The starting design was a nanobody (VHH) modelled against a bacterial YdhG-like domain-containing protein, sitting on a patch made mostly of loops and strands.

Target: MKNPDVDAWLRAYDNPMKPVLEATRELILRADARIGETIKWQAPTFEYKGNLASFFPKAKKHASLMFHKGALIPGAFPNLEGDGKEARSFKIASLDDLAQKETELRSIVKAWCDLRDEA

Starting nanobody: QLQLVESGGGLVQPGGSLRLSCEASGFTFSTYEFGWYRQAPGKQRELVAFIFDGDDTYYADSVKGRFTISRDNAKNTVYLQMNSLRPEDTAIYYCAADPDTPTDGEDYWGKGTPVTVSS

Predicted starting complex, target first:
């Protein structure tokens, strides 16, 4: 469910990508009822039995999610990008781009929650 | 309680180097993720570098190639090596920490260490 601290953070967020970030937040929260949200490191962070992803909110040309353990999430997810051991980034350039990536993002969220329940 | 103490700031000429340290005491250090942030007068605090619990790293574009975040789990210390410093790097630098598990909503922040880059 929505966290008032994230609502307050969003009200103060002054960035052209705010509409994309807001839409992405809504999509993630609706993707699986197990997912929660909070503020960590002064940014919205999605979690279920550990950190799923945090917004890295400075970019003005995309909404950027950093999946803390993106490499460990079971499945094939072309938009989880990066060559680190575990962390992956997911970038969304527009509302249209979010719509194109919606099924993938929903699948990532559900796979994370399933993974954490198995642990 | 997790406590964070930054050190290593000071006055340095442009082009110079500084190494910041953030010493953590309290819980198991290796399960925490850390960020270095900075705040210049009259500006919002911004993320500079981040280190995940798997040791992947992230850098803001303004510091890529000049700054390196690292940690030493044996010493419970996170470092920020700052090279090729510029006057725009002048700020108070803060260390922040949070575990990869849910928290009670309280961030762990150090008191900051000031860095001045001036001729």
């Amino acid at each position: 469910m929505k966290n008032p601290d994230v609502d307050a953070w969003l009200r103060a967020y002054d960035n052209p990508m705010k509409p994309v970030l807001e839409a992405t937040r809504e999509l993630i929260l609706r993707a699986d009822a197990r997912i929660g949200e909070t503020i960590k490191w002064q940014a919205p962070t999605f979690e279920y039995k550990g950190n799923l992803a945090s917004f890295f909110p400075k970019a003005k040309k995309h909404a950027s999610l950093m999946f803390h353990k993106g490499a460990l999430i079971p499945g094939a997810f072309p938009n989880l990008e990066g060559d680190g051991k575990e962390a992956r980034s997911f970038k969304i350039a527009s509302l249209d781009d979010l719509a194109q990536k919606e099924t993938e993002l929903r699948s990532i969220v559900k796979a994370w929650c399933d993974l954490r329940d198995e642990a | 309680q997790l406590q964070l103490v930054e050190s290593g700031g000071g006055l340095v000429q442009p082009g110079g180097s500084l190494r910041l340290s953030c010493e953590a005491s309290g819980f198991t250090f290796s399960t925490y993720e850390f960020g270095w942030y900075r705040q210049a007068p009259g500006k919002q605090r911004e993320l500079v570098a981040f280190i995940f619990d798997g040791d992947d790293t992230y850098y803001a574009d303004s510091v890529k190639g000049r700054f390196t975040i690292s940690r030493d789990n044996a010493k419970n210390t996170v470092y920020l090596q700052m090279n090729s410093l510029r006057p725009e790097d002048t700020a108070i630098y803060y260390c922040a920490a949070d575990p990869d598990t849910p928290t009670d909503g309280e961030d762990y922040w150090g008191k900051g260490t000031p860095v001045t880059v001036s001729s």

Numbering is sequential along each chain, with no antibody scheme. The binder's Glu33, Tyr37, Phe50 and Asp98 gathered around target Trp41. CDR2 lay against target Met66, His68 and the Gly84 to Ala87 loop, while CDR3 reached target Lys40 and Lys69. All structures and binding effects here came from computer models, and none was measured. Each mutant was built on and compared with the best design so far, the baseline.

## Mutant 1: position 54

The p.Gly54His variant was predicted to associate about as readily as the baseline and was not kept. This CDR2 glycine had only grazed the target. Histidine hydrogen-bonded to the target's His68 backbone and rested against Lys69, Glu86 and Ala87, but binder Glu33 lost its packing against His68, perhaps offsetting the gain.

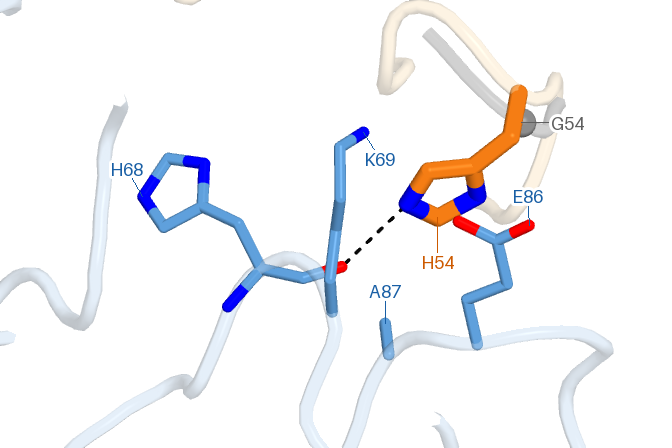
Binder p.Gly54His (old side chain gray, new orange) with target His68, Lys69, Glu86 and Ala87 (blue). Here and below, any dashes link polar atoms that lie close in one sampled model; the text counts only contacts that most of the models share.

## Mutant 2: positions 56 and 100

Carrying p.Asp56Ile + p.Asp100Thr, the nanobody was a far weaker binder in the prediction. In CDR2, Asp56 had hydrogen-bonded to the backbone of target Lys85, Glu86 and Ala87, and in CDR3, Asp100 had formed a salt bridge with target Lys69. No reliable pose emerged, but isoleucine's side chain cannot hydrogen-bond and threonine has no charge, so either change could have hurt.

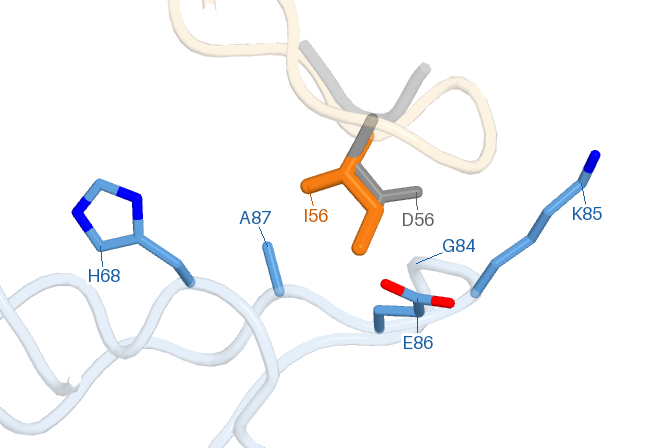
Binder p.Asp56Ile, overlaid on the earlier pose, with target His68 and Gly84 to Ala87.

## Mutant 3: position 100

Following p.Asp100Leu, the target was expected to be bound worse than by the baseline. The mutant's placement was uncertain, but this lone change suggested that target Lys69 was better served by a carboxylate than by a hydrocarbon.

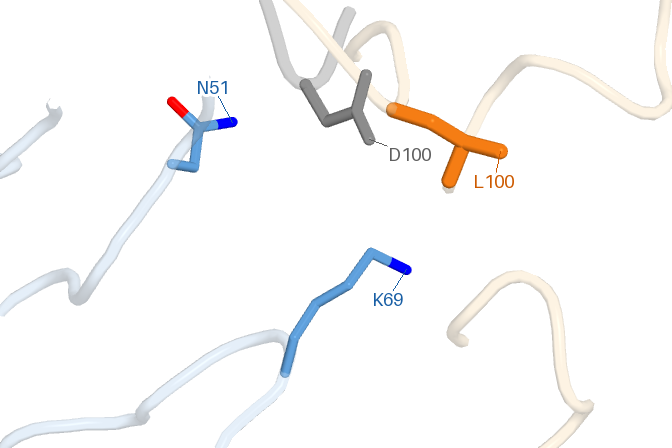
Binder p.Asp100Leu with target Asn51 and Lys69.

## Mutant 4: positions 33 and 50

The pair p.Glu33Asp + p.Phe50Ile left predicted affinity about as it was, so the baseline stood. The shorter CDR1 acid still touched target Trp41 but no longer reached His68, while isoleucine in CDR2 kept phenylalanine's contacts with target Trp41 and Phe56. The framework gained contacts with target Gln42 and lost its salt bridge to Lys58, possibly an even trade.

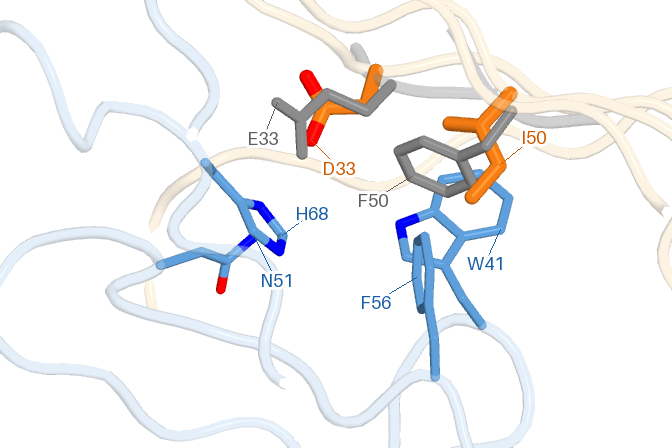
Binder p.Glu33Asp + p.Phe50Ile with target Trp41, Asn51, Phe56 and His68.

## Mutant 5: positions 33 and 58

The p.Glu33Met + p.Tyr58Trp variant was predicted to associate less readily. Glu33 had hydrogen-bonded to target His68, and CDR2's Tyr58 had leaned on target Phe56. Without a dependable pose, the missing carboxylate and the larger ring both remained plausible causes.

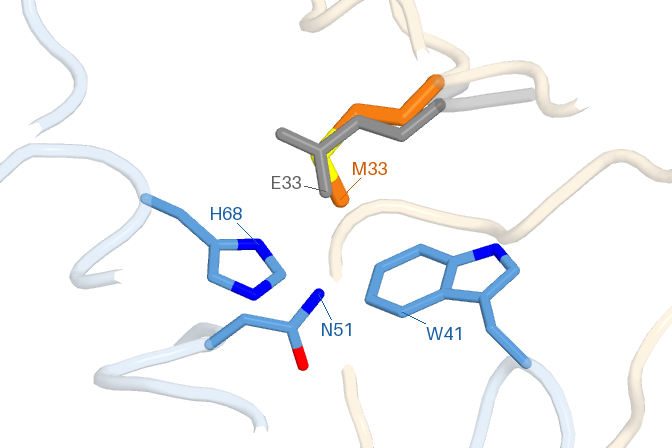
Binder p.Glu33Met with target Trp41, Asn51 and His68.

## Mutant 6: position 53

With p.Asp53Thr, the nanobody was modelled as a stronger binder and became the baseline. This CDR2 aspartate had paired with target Lys69 but sat near the like charge of target Glu86. Neutral threonine hydrogen-bonded to Glu86 instead, so relief of repulsion probably helped. Framework Tyr37 and Arg45 also picked up contacts with target Gln42.

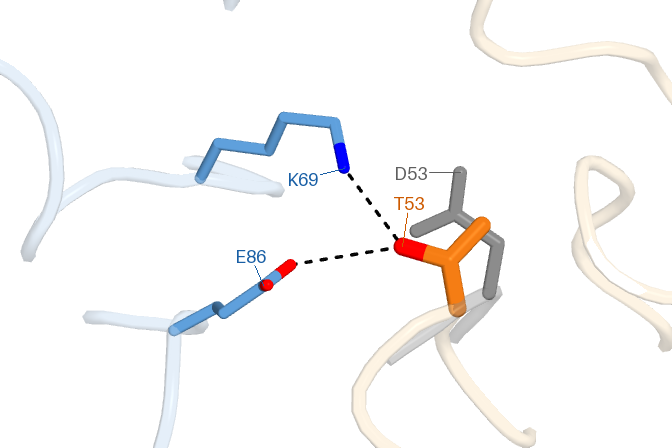
Binder p.Asp53Thr with target Lys69 and Glu86.

## Mutant 7: positions 104 and 107

After p.Asp104Gly + p.Asp107Pro, the target was expected to be bound better, and both CDR3 changes were carried forward. The contacts did not explain why. Position 104 had no consistent partner before or after, and proline merely brushed target Trp41, whereas Asp107 had hydrogen-bonded to its backbone and packed against target Lys40. Binder Thr53 also lost its bond to target Glu86. A different loop shape might have contributed.

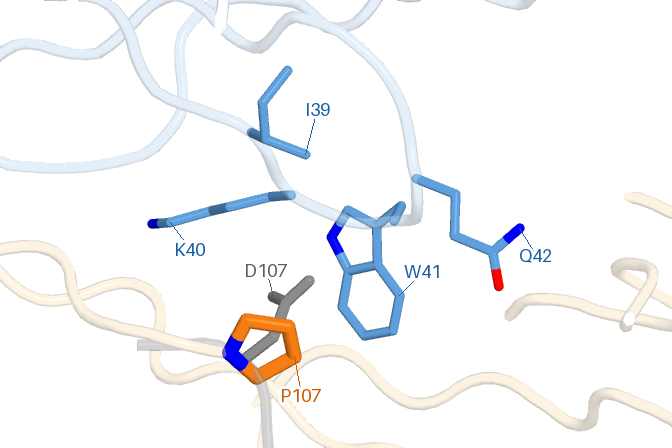
Binder p.Asp107Pro with target Ile39, Lys40, Trp41 and Gln42.

## Mutant 8: positions 35 and 52

Together, p.Gly35Ile + p.Phe52Gln greatly weakened computed affinity. CDR1's Gly35 had been just within reach of target Trp41, and CDR2's Phe52 had covered target Met66, His68 and Ala87. The mutant could not be placed reliably, but isoleucine may have crowded the tryptophan, and polar glutamine may have packed poorly where the ring had been.

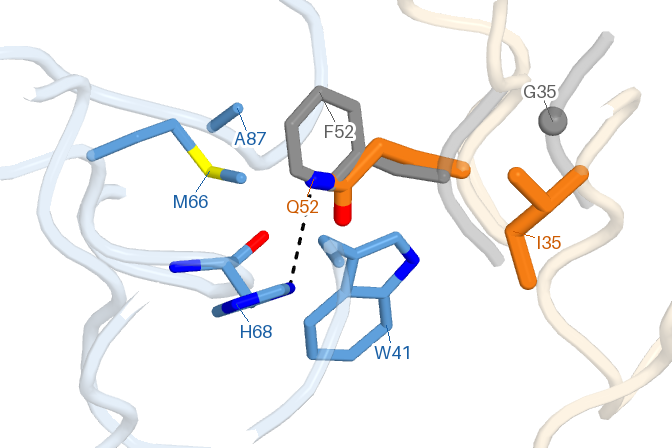
Binder p.Gly35Ile + p.Phe52Gln with target Trp41, Met66, His68 and Ala87.

## Mutant 9: positions 33 and 105

The p.Glu33Tyr + p.Gly105Tyr variant was predicted to associate far less readily. Tyr33 kept a hydrogen bond to target His68 but only packed against Asn51, to which glutamate had bonded in this baseline. Binder Asp98 lost its Asn51 bond too. In CDR3, Tyr105 reached target Thr38, whereas glycine had skimmed Lys40. Lost polar contacts or reduced loop freedom could have outweighed the added packing.

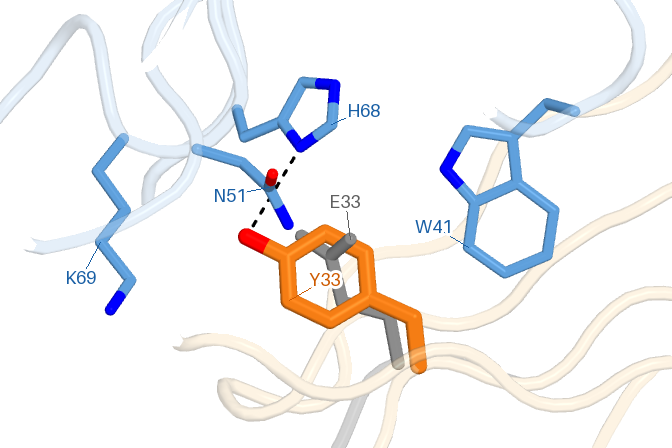
Binder p.Glu33Tyr with target Trp41, Asn51, His68 and Lys69.

## Mutant 10: positions 98 and 107

Carrying p.Asp98Gly + p.Pro107Asp, the nanobody was predicted to be a far stronger binder and became the baseline. Glycine in CDR3 gave up Asp98's salt bridge to target Lys40 and hydrogen bond to Asn51. The restored Asp107 again engaged target Lys40 and the Trp41 backbone, and framework Arg45 and Leu47 gained contacts with target Gln42 and Phe56, respectively. Removing a side chain beside Trp41 may have let the interface settle, though neither change was tested alone.

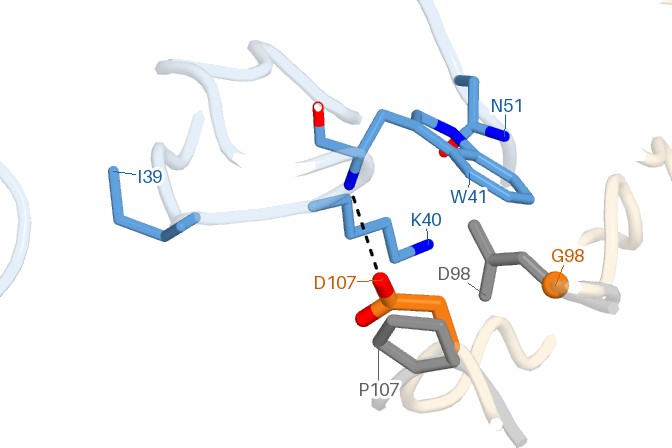
Binder p.Asp98Gly + p.Pro107Asp with target Ile39, Lys40, Trp41 and Asn51.

## Mutant 11: positions 53 and 99

Following p.Thr53Ser + p.Pro99Asp, binding was expected to be worse. Serine kept the hydrogen bond that Thr53 by then made to target Lys69, and the CDR3 backbone at 99 bonded to target Lys40 as well as Asn51. However, binder Glu33 lost its bond to Asn51, and Arg45 its backbone bond to target Gln42. Losing proline's rigidity may also have cost something.

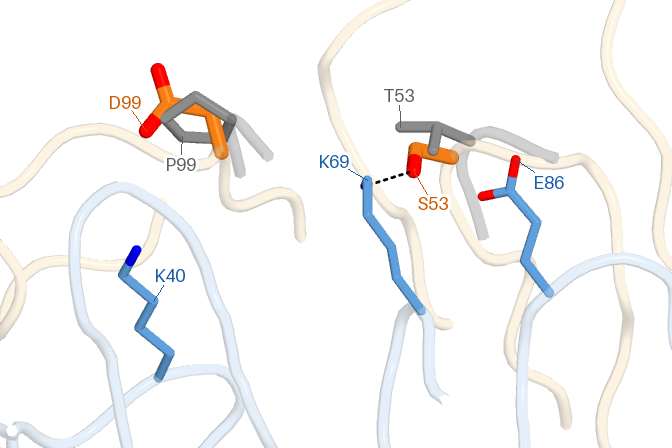
Binder p.Thr53Ser + p.Pro99Asp with target Lys40, Lys69 and Glu86.

## Mutant 12: positions 52 and 107

The combination p.Phe52Tyr + p.Asp107Trp sharply lowered predicted affinity and gave no trustworthy pose. Tyrosine's hydroxyl may have fitted badly against target Met66, His68 and Ala87, or the bulky tryptophan may have disrupted the contacts Asp107 had made with target Lys40 and Trp41.

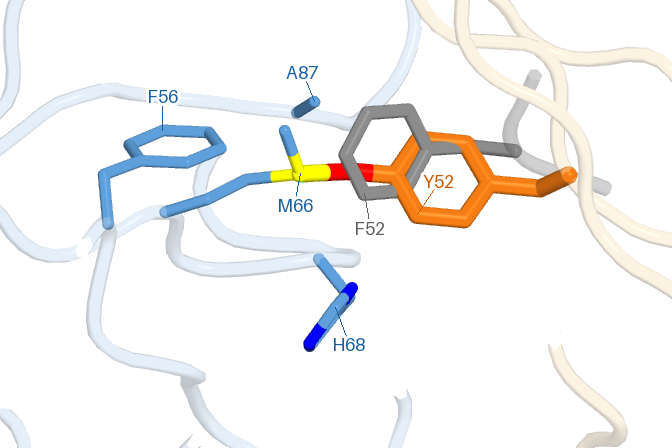
Binder p.Phe52Tyr with target Phe56, Met66, His68 and Ala87.

## Mutant 13: positions 99 and 102

The p.Pro99Asp + p.Pro102Val variant was modelled as associating less readily. The backbone bond from binder position 99 moved from target Asn51 to Lys40, and valine lost Pro102's packing against target Lys49. Binder Thr103 and Gly104 found new contacts with target Glu47, suggesting that CDR3 had rearranged without its prolines.

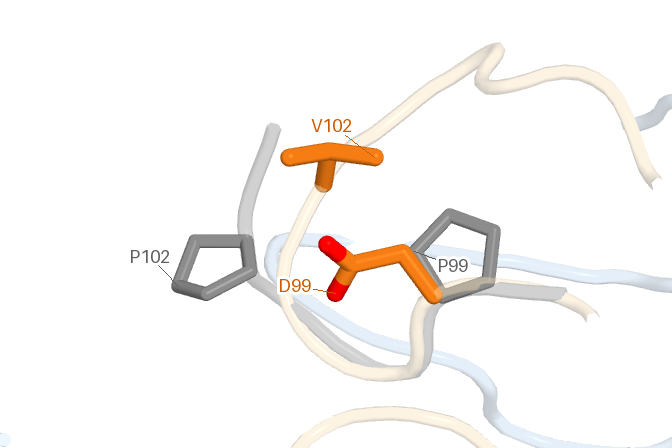
Binder p.Pro99Asp + p.Pro102Val, with the old binder overlaid on the new pose.

## Mutant 14: positions 53 and 107

With p.Thr53Trp + p.Asp107Trp, the nanobody was computed to be a far weaker binder. Large rings replaced small side chains that had hydrogen-bonded to target Lys69 and the Trp41 backbone. No pose was convincing. Trp107 was shared with mutant 12, making it a suspect, but it was never isolated.

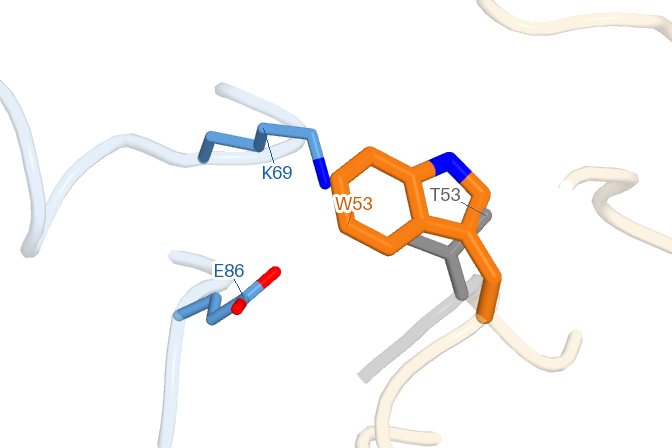
Binder p.Thr53Trp, overlaid on the earlier pose, with target Lys69 and Glu86.

## Mutant 15: position 58

After p.Tyr58Ile, the target was expected to be bound about as well as by the baseline, which was retained. Isoleucine lay against target Phe56 and Met66 just as tyrosine had, so hydrophobic contact seemed sufficient without a ring or hydroxyl.

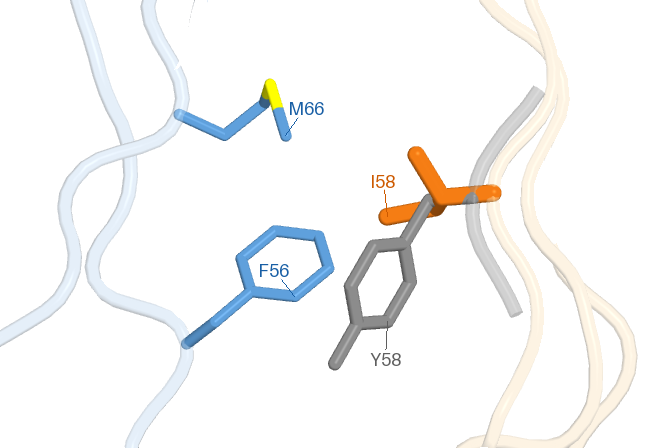
Binder p.Tyr58Ile with target Phe56 and Met66.

## Mutant 16: positions 33 and 105

The pair p.Glu33Leu + p.Gly105Trp greatly reduced predicted affinity. Leucine still touched target Trp41 but lost glutamate's hydrogen bonds to Asn51 and His68, and Trp105 found no lasting partner. Binder Arg45 and Thr53 also lost their hydrogen bonds to the target, suggesting a wider disturbance.

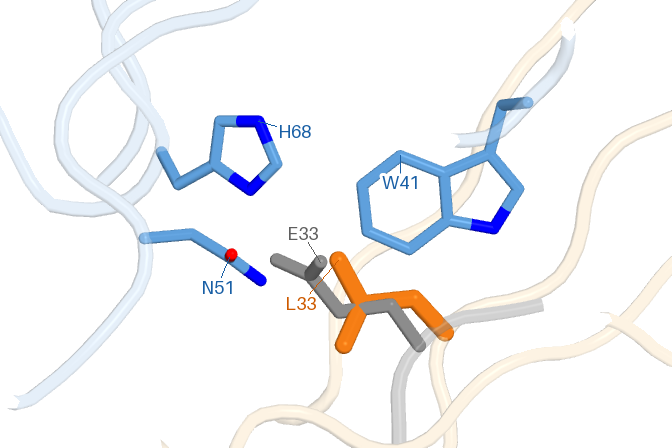
Binder p.Glu33Leu with target Trp41, Asn51 and His68.

## What the predictions favored

The best design was mutant 10, carrying p.Asp53Thr + p.Asp98Gly + p.Asp104Gly relative to the start. Its interface was confidently modelled, and it was predicted to bind far better than the starting nanobody.

Final nanobody: QLQLVESGGGLVQPGGSLRLSCEASGFTFSTYEFGWYRQAPGKQRELVAFIFTGDDTYYADSVKGRFTISRDNAKNTVYLQMNSLRPEDTAIYYCAAGPDTPTGGEDYWGKGTPVTVSS

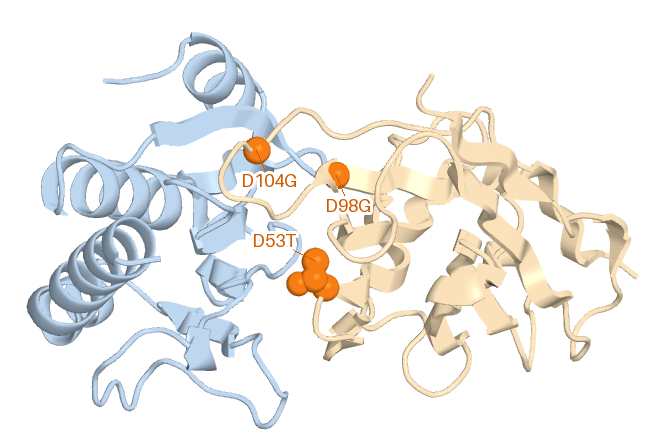
The final complex, with the target pale blue, the binder pale orange and the side chains that differ from the start as orange spheres.

The predictions favored hydrophobic packing from binder Tyr37 and Phe50 on target Trp41, Leu47 and Tyr58 on target Phe56, and Phe52 on target Met66, His68 and Ala87. Isoleucine appeared tolerable at 58 and, in a paired change, at 50.

They also favored binder acids with definite partners: Glu33 at target Asn51 and His68, Asp56 on the target's Lys85 to Ala87 backbone, Asp100 at target Lys69, and Asp107 at target Lys40 and Trp41. Framework Arg45 and Glu46 added bonds to target Gln42 and Lys58. Position 53, beside target Glu86, did better with small, neutral threonine, and the preferred CDR3 had glycines at 98, 104 and 105 and prolines at 99 and 102.

The predictions argued most directly against removing the acid at 100. They also disfavored mutants with a non-acidic residue at 33 or 56, a more polar one at 52, added bulk at 35, 53, 105 or 107, or replaced CDR3 prolines, although those changes came in pairs and none could be blamed alone.